# Nanobody mutations against ribonuclease VapC

The target is ribonuclease VapC from Pseudomonadota: MLIDTDVLIWMTRGHAAAAARLQLISPWRISAVTYIELVQGCRDKQELKRIKQGLAQCDTCIVPVTASISARAMDLVDIYALSHNMQLGDALIAATALEHGNTVLTANAKHFGPVDGLRIELFTP

The starting nanobody, numbered sequentially rather than by an antibody scheme: QLQLVESGGGLVQAGGSMRLSCAASRNIRNREMGWHRQAPGKQRELVAKILFELTDYADSVKGRFTISRDNTKNTVYLQMNSLKVEDTAVYYCAAWGLIGDPEYWGQGTQVTVSS

Co-folded model of the target and the binder:
């Protein structure tokens, strides 16, 4: 299961259903893109420390953007950027999930729905 | 550091409409954003907030006010319709960090509703 950024944001904002769903996943898997987006949401070093500790406590595997994942993401945006307004982060997350055979847990299926061969589990906040 | 600048306030007649804007200095795509207001002699209260596509409103403004965002412009809006004298307040744009209470505030913009 590859966890999309939005599900983690819902959890950090205190949404009980997000926390409950994420408790059923061990270990967590996230893209390096998701890690970067979480850090960008931190207000200070203290919050950053708390986020890093939380990820470690959940045995989080951070999946790097490899050359292969980068190439897949480029192919995805060639297909879907103009037709479906596919964004950079969504392309990289989708490419990661496709390469590793992961289902994406997301709060917004519209970001991923057009992608052939991608499995999605929708989290409803 | 995230900075927030409100605009669009002023004087409006009761029953009228007004749109407030809040320009953010950084990307707000994954950030909870909102509007608070403070009338004279009262506590600051939440008016509306938005995270992704989910909105929430104070009961006193439901059906009259609409919060929205444009992530490409890093801007949050508050459309205020059917304004009442009791809507007179300083309106503040707010942004949350990942955890806890709002951390970033604008300077505020005055909204005055005349009868």
């Amino acid at each position: 299961m590859l966890i999309d950024t939005d599900v983690l944001i819902w959890m950090t904002r205190g949404h009980a259903a997000a926390a409950a769903r994420l408790q059923l996943i061990s270990p967590w898997r996230i893209s390096a893109v998701t890690y970067i987006e979480l850090v960008q949401g931190c207000r200070d070093k203290q919050e950053l420390k708390r986020i890093k500790q939380g990820l470690a406590q959940c045995d989080t595997c951070i999946v790097p953007v490899t050359a292969s994942i980068s190439a897949r993401a480029m192919d995805l945006v060639d297909i879907y950027a103009l037709s479906h307004n596919m964004q950079l982060g969504d392309a990289l997350i989708a490419a990661t999930a496709l390469e590793h055979g992961n289902t994406v847990l997301t709060a917004n299926a519209k970001h991923f729905g057009p992608v052939d061969g991608l499995r999605i589990e929708l989290f409803t906040p | 550091q995230l900075q927030l600048v409100e605009s669009g306030g002023g004087l409006v007649q009761a029953g009228g409409s007004m749109r407030l804007s809040c320009a953010a200095s950084r990307n707000i795509r994954n950030r909870e954003m909102g509007w608070h207001r403070q009338a004279p002699g009262k506590q600051r209260e939440l008016v509306a907030k938005i995270l992704f596509e989910l909105t929430d409103y104070a009961d006193s403004v439901k059906g009259r006010f609409t919060i929205s965002r444009d992530n490409t412009k890093n801007t949050v809006y508050l459309q205020m319709n059917s304004l009442k004298v009791e809507d007179t307040a300083v309106y503040y744009c707010a942004a949350w960090g990942l955890i806890g209470d709002p951390e970033y505030w604008g300077q505020g913009t005055q909204v005055t509703v005349s009868s």

All structures and binding outcomes here are computed predictions about the interface, with no experiment behind them.

## Glu53Asp

What happens when the binder's Glu53, in CDR2, is shortened to aspartate? Computed binding stays about the same, and the starting design remains the incumbent. Glutamate only grazes the target's Asn108, and aspartate keeps the charge without finding a steady partner, so there seems little to lose.

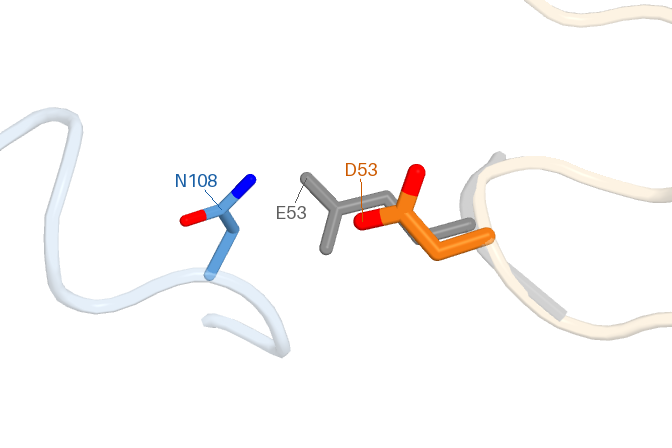
Glu53Asp near the target's Asn108, with the old side chain gray, the new one orange and target residues blue. The close-ups each come from a single predicted structure, whose polar contacts are dashed; the text counts only contacts that most of the models share.

## Leu98His

How does histidine fare in place of Leu98 in CDR3? It is predicted to strengthen binding, and this candidate becomes the incumbent. Leucine rests against the target's Gly41, Cys42, Glu47 and Ile51. Histidine keeps those neighbors, adds packing against Thr12 and Leu38, and hydrogen-bonds through its ring to Thr12 and the Leu38 backbone. The site appears to offer polar partners that a hydrocarbon side chain cannot use.

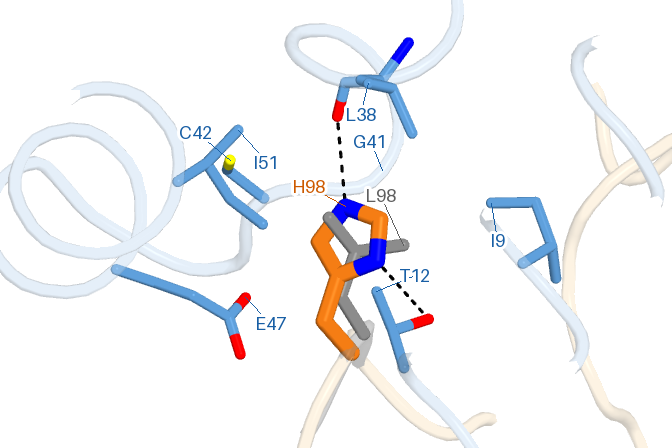
Leu98His among the target's Thr12, Leu38, Gly41, Cys42, Glu47 and Ile51.

## Leu51Thr

What follows from replacing Leu51 in CDR2 with threonine? Computed binding goes down sharply. Leucine lies against the target's Ile9, Trp10 and Arg13, and the shorter, more polar threonine probably cannot cover that surface. The candidate has no reliable modelled placement, so its own contacts are unknown.

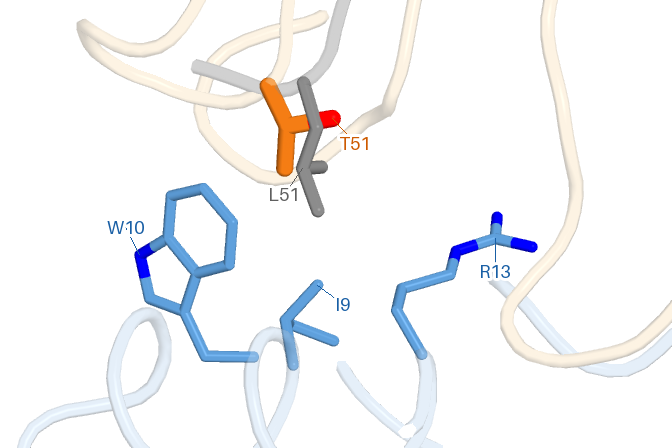
Leu51Thr beside the target's Ile9, Trp10 and Arg13.

## Asn30Leu

How does leucine compare with Asn30 in CDR1? The candidate is expected to be a much weaker binder. Asparagine touches the target's Ile9, which might seem a natural neighbor for leucine, yet the complex can no longer be modelled with confidence. The amide may matter for polar interactions or for the shape of the loop.

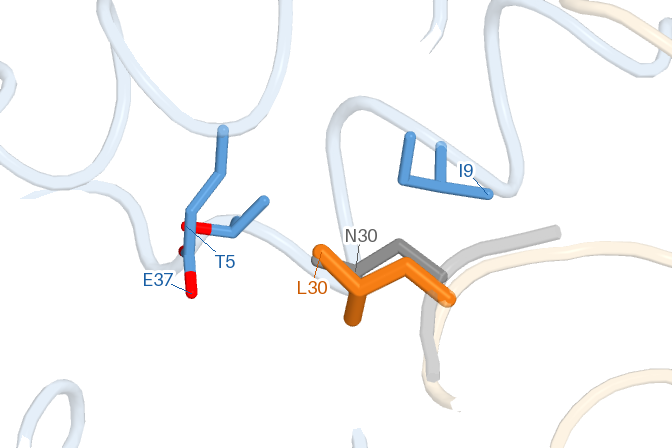
Asn30Leu with the target's Thr5, Ile9 and Glu37.

## Leu51Trp

What if the binder's Leu51 becomes tryptophan? The predicted effect is strongly negative. Leucine's fit against the target's Ile9, Trp10 and Arg13 gives way to an uncertain arrangement of the two proteins. Tryptophan is also hydrophobic, so its bulk and flat shape are the likelier problem.

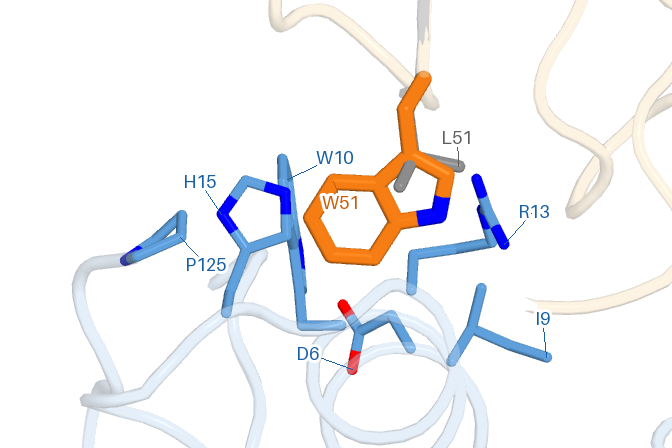
Leu51Trp laid onto the incumbent's pose, near the target's Ile9, Trp10, Arg13 and His15.

## Asn30Trp

What does tryptophan do in place of the binder's Asn30? It is expected to reduce affinity greatly. No dependable structure shows what replaces asparagine's contact with the target's Ile9. Taken with Asn30Leu, the result suggests that this position suits a compact polar residue.

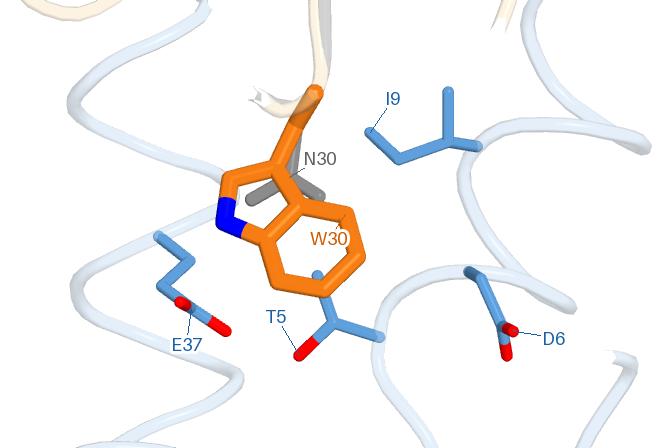
Asn30Trp overlaid on the incumbent's pose, with the target's Thr5, Asp6, Ile9 and Glu37.

## Arg29Gln

How does the binder respond when Arg29 in CDR1 becomes glutamine? The mutation is predicted to weaken binding severely. Arginine only brushes the target's Gln87 and Asp90 in the incumbent, which hardly explains why this candidate cannot be placed reliably. In the starting design, however, it forms salt bridges with the target's Glu37 and Asp90, so a positive charge near those acids may matter.

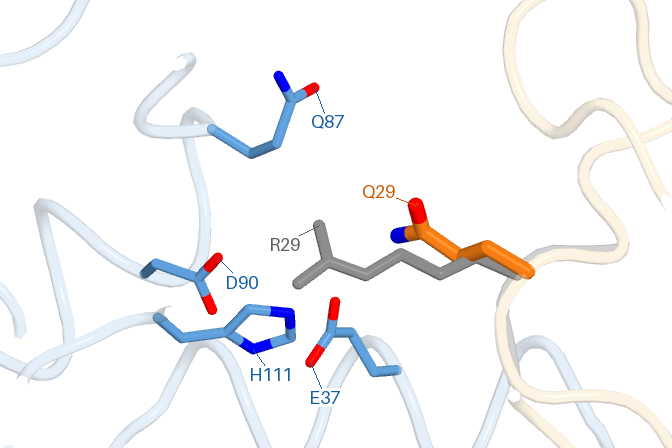
Arg29Gln superimposed on the incumbent's pose, near the target's Glu37, Gln87, Asp90 and His111.

## His98Gly

What is the effect of glycine in place of the binder's His98? Computed binding falls steeply, and the modelled pose becomes uncertain. Glycine has no side chain to hydrogen-bond with the target's Thr12 and Leu38 or to fill the space beside Cys42 and Ile51. Its flexibility may also loosen CDR3.

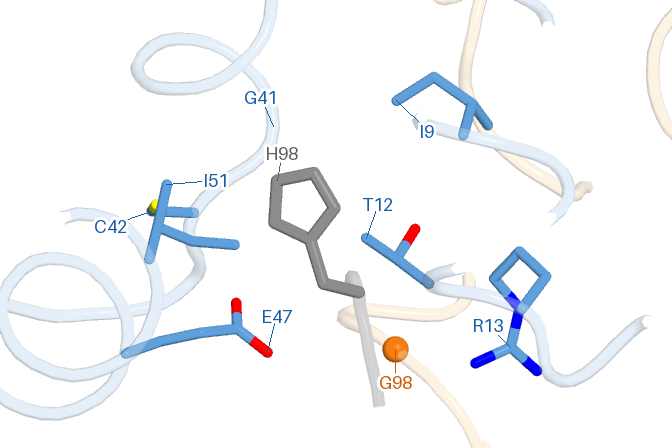
His98Gly laid onto the incumbent's pose, among the target's Thr12, Gly41, Cys42, Glu47 and Ile51.

## Leu54Thr

How does threonine fare in place of Leu54 in CDR2? This candidate is expected to be a much stronger binder and becomes the incumbent, carrying Leu54Thr/Leu98His. Both side chains lean on the target's Trp10, so the contacts do not explain the gain. A smaller, partly polar residue may simply sit more comfortably there.

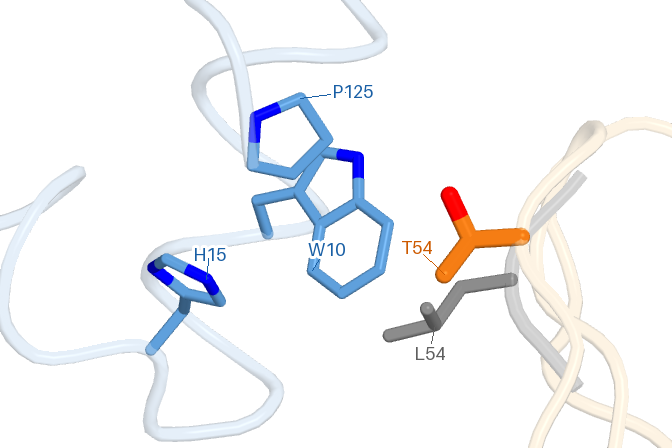
Leu54Thr beside the target's Trp10, His15 and Pro125.

## His98Leu

With Thr54 in place, what happens if the binder's His98 returns to leucine? The predicted effect is negative. Leucine still meets the target's Gly41, Cys42, Glu47 and Ile51, but the ring's hydrogen bonds to Thr12 and Leu38 disappear, as does a backbone hydrogen bond to Glu47. The preference for histidine holds in both backgrounds.

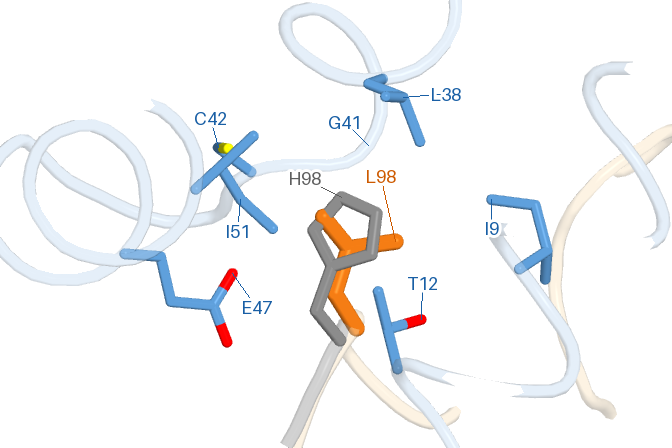
His98Leu with the target's Thr12, Leu38, Gly41, Cys42, Glu47 and Ile51.

## His98Ile

And if His98 becomes isoleucine? Computed binding drops a long way. The side chain touches the target's Thr12 and Glu47 but no longer Leu38, Gly41, Cys42 or Ile51, perhaps because branching near the backbone fits the site poorly. Elsewhere, new hydrogen bonds form, but the binder's Arg29 loses a salt bridge to the target's Glu37, and the binder's Glu103 approaches the like-charged Glu47.

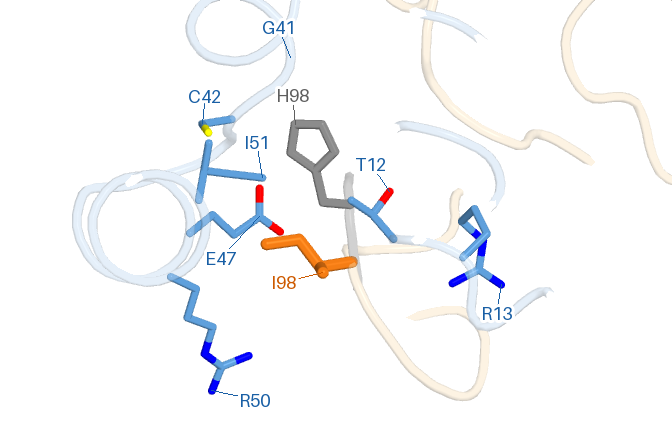
His98Ile near the target's Thr12, Gly41, Cys42, Glu47 and Ile51.

## Phe52Leu

What comes of exchanging Phe52 in CDR2 for leucine? The mutation is expected to reduce affinity substantially. The phenyl ring spans the target's Asp6, Ile9 and Trp10, whereas leucine reaches only Asp6 and Trp10. A broad, flat side chain seems to cover this helical face better.

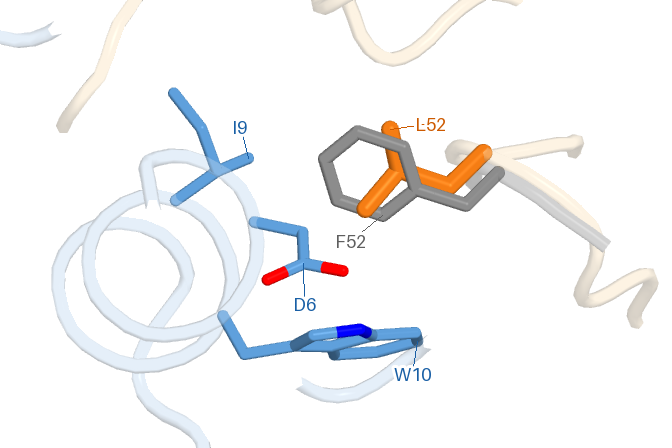
Phe52Leu against the target's Asp6, Ile9 and Trp10.

## Ile99Phe

How does phenylalanine compare with Ile99 in CDR3? Computed binding goes up, and Phe99 joins Thr54 and His98 in the incumbent. Isoleucine offers only a backbone hydrogen bond to the target's Glu47. Phenylalanine keeps it and settles against Thr12, Glu47, Arg50 and Ile51. Covering their nonpolar portions probably outweighs the packing that the binder's His98 loses against Glu47.

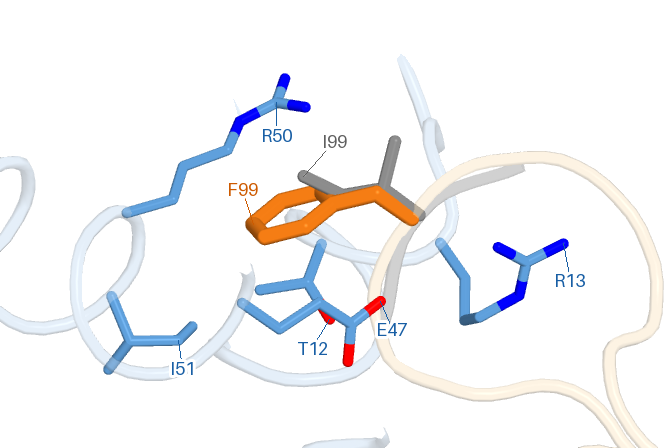
Ile99Phe among the target's Thr12, Glu47, Arg50 and Ile51.

## Phe99Tyr

What if the binder's Phe99 becomes tyrosine? Predicted binding is essentially unchanged, so the incumbent keeps phenylalanine. Tyrosine lies against the same target residues and adds a backbone hydrogen bond to Arg43, with no clear benefit. The shared aromatic ring appears to do the work.

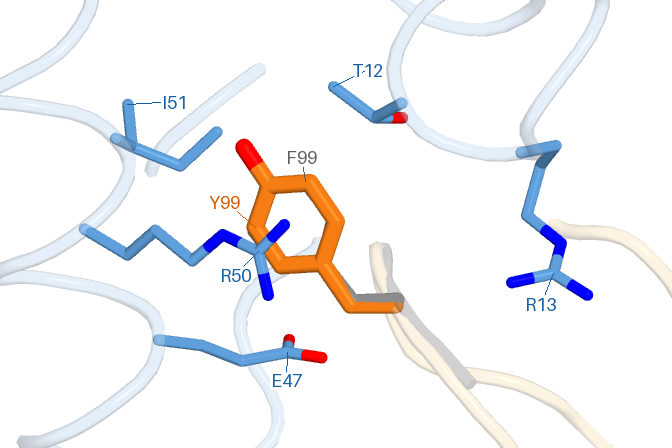
Phe99Tyr with the target's Thr12, Glu47, Arg50 and Ile51.

## Leu51Val

How does valine fare in place of the binder's Leu51? It is predicted to weaken binding greatly. Valine retains contact with the target's Trp10 but falls short of Ile9 and Arg13. Together with threonine and tryptophan, it suggests that the site needs leucine's length and shape as well as its nonpolar character.

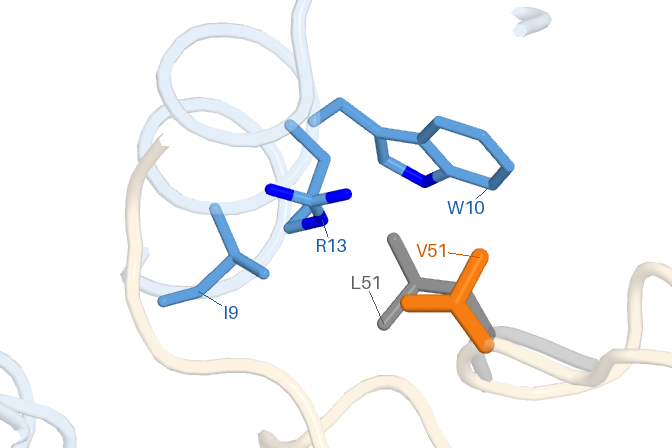
Leu51Val beside the target's Ile9, Trp10 and Arg13.

## Phe52Arg

What does arginine do in place of the binder's Phe52? The candidate is expected to be a far weaker binder. Arginine still touches the target's Asp6 and forms salt bridges with Asp4 and Asp90, but it leaves Ile9 and Trp10. The binder's Leu51 also loses the target's Arg13. Neither the charge pairs nor new backbone hydrogen bonds from His98 seem to repay the lost packing.

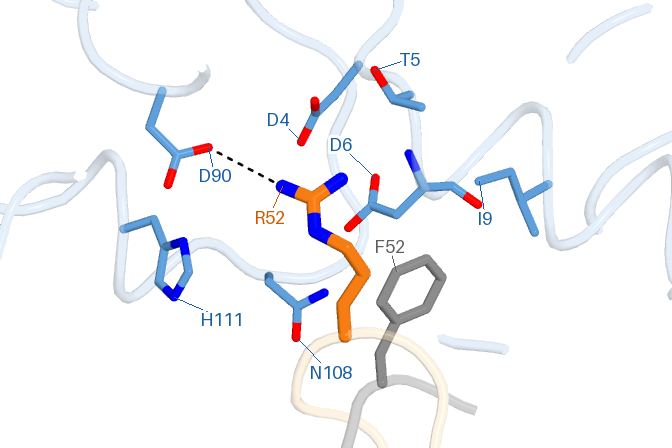
Phe52Arg near the target's Asp4, Asp6, Ile9 and Asp90.

## Phe52Leu alongside Phe99

How does Phe52Leu fare now that the binder carries Phe99? Computed binding goes down, though less steeply than before. Leucine again keeps the target's Asp6 and Trp10 and misses Ile9. The binder's Tyr104 gains a hydrogen bond to the backbone of the target's Arg43, apparently too little to compensate.

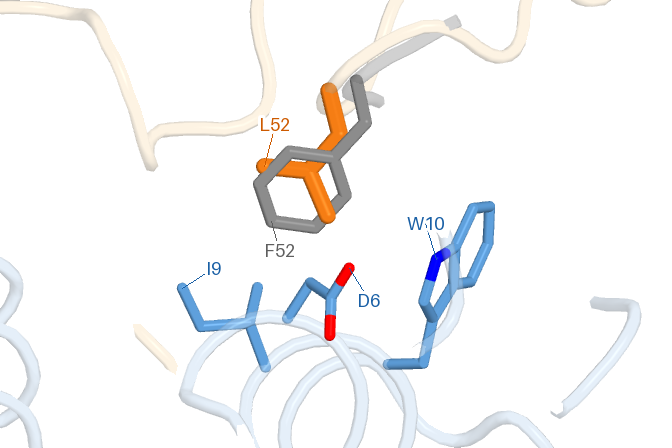
Phe52Leu with the target's Asp6, Ile9 and Trp10.

## Phe52His

What happens with histidine in place of the binder's Phe52? The predicted effect is strongly negative. Histidine holds on to the target's Asp6 alone, and the binder's Leu51 parts from the target's Arg13. This smaller, more polar ring is probably a poor match for hydrophobic Ile9 and Trp10.

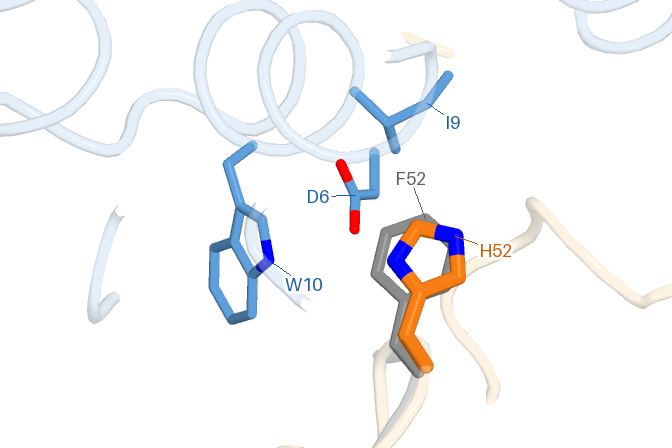
Phe52His beside the target's Asp6, Ile9 and Trp10.

## Phe52Trp

How does tryptophan compare with the binder's Phe52? It is expected to reduce affinity. Tryptophan preserves the contacts with the target's Asp6, Ile9 and Trp10, but the binder's Leu51 loses its own with Ile9 and Arg13. The larger ring seems to fit at its neighbor's expense.

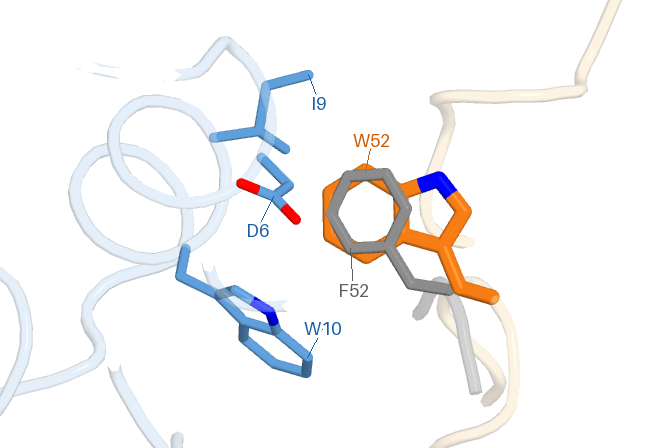
Phe52Trp against the target's Asp6, Ile9 and Trp10.

## Leu54Thr/Leu98His/Ile99Phe

The best design overall carries Leu54Thr/Leu98His/Ile99Phe and is expected to be a much stronger binder than the start, with a confidently modelled interface.

Its sequence is: QLQLVESGGGLVQAGGSMRLSCAASRNIRNREMGWHRQAPGKQRELVAKILFETTDYADSVKGRFTISRDNTKNTVYLQMNSLKVEDTAVYYCAAWGHFGDPEYWGQGTQVTVSS

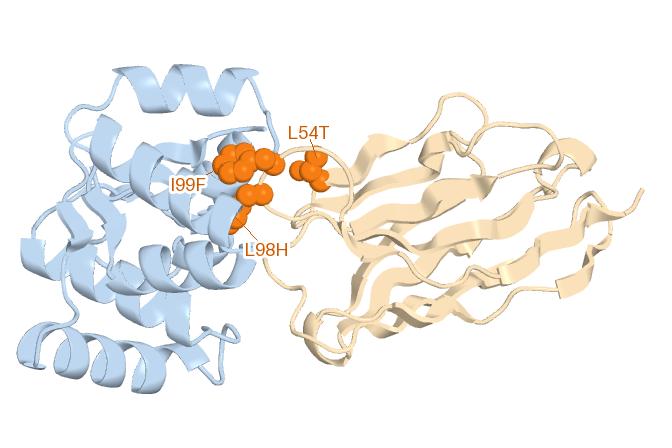
The whole final complex, with the target pale blue, the binder pale orange and the side chains of Thr54, His98 and Phe99 as orange spheres.

In CDR2, the predictions favor closely fitted nonpolar side chains over the target's Ile9 and Trp10: leucine at binder position 51 and phenylalanine at 52, with threonine preferred to leucine at 54. In CDR3, they favor histidine at 98, which combines packing with hydrogen bonds to the target's Thr12 and Leu38, and phenylalanine or tyrosine at 99, against the target's Arg50 and Ile51.

Polar contacts complete the modelled interface. The binder's Glu32, Glu53 and Glu103 pair with the target's Arg13, Lys110 and Arg43, respectively, and the binder's Asn30 hydrogen-bonds to the target's Glu37.

The predictions argue against shrinking or enlarging the side chains at 51 and 52, trading the packing at 52 for polarity or charge, placing glycine or an aliphatic residue at 98, putting a bulky hydrophobic residue at 30, and removing the positive charge at 29.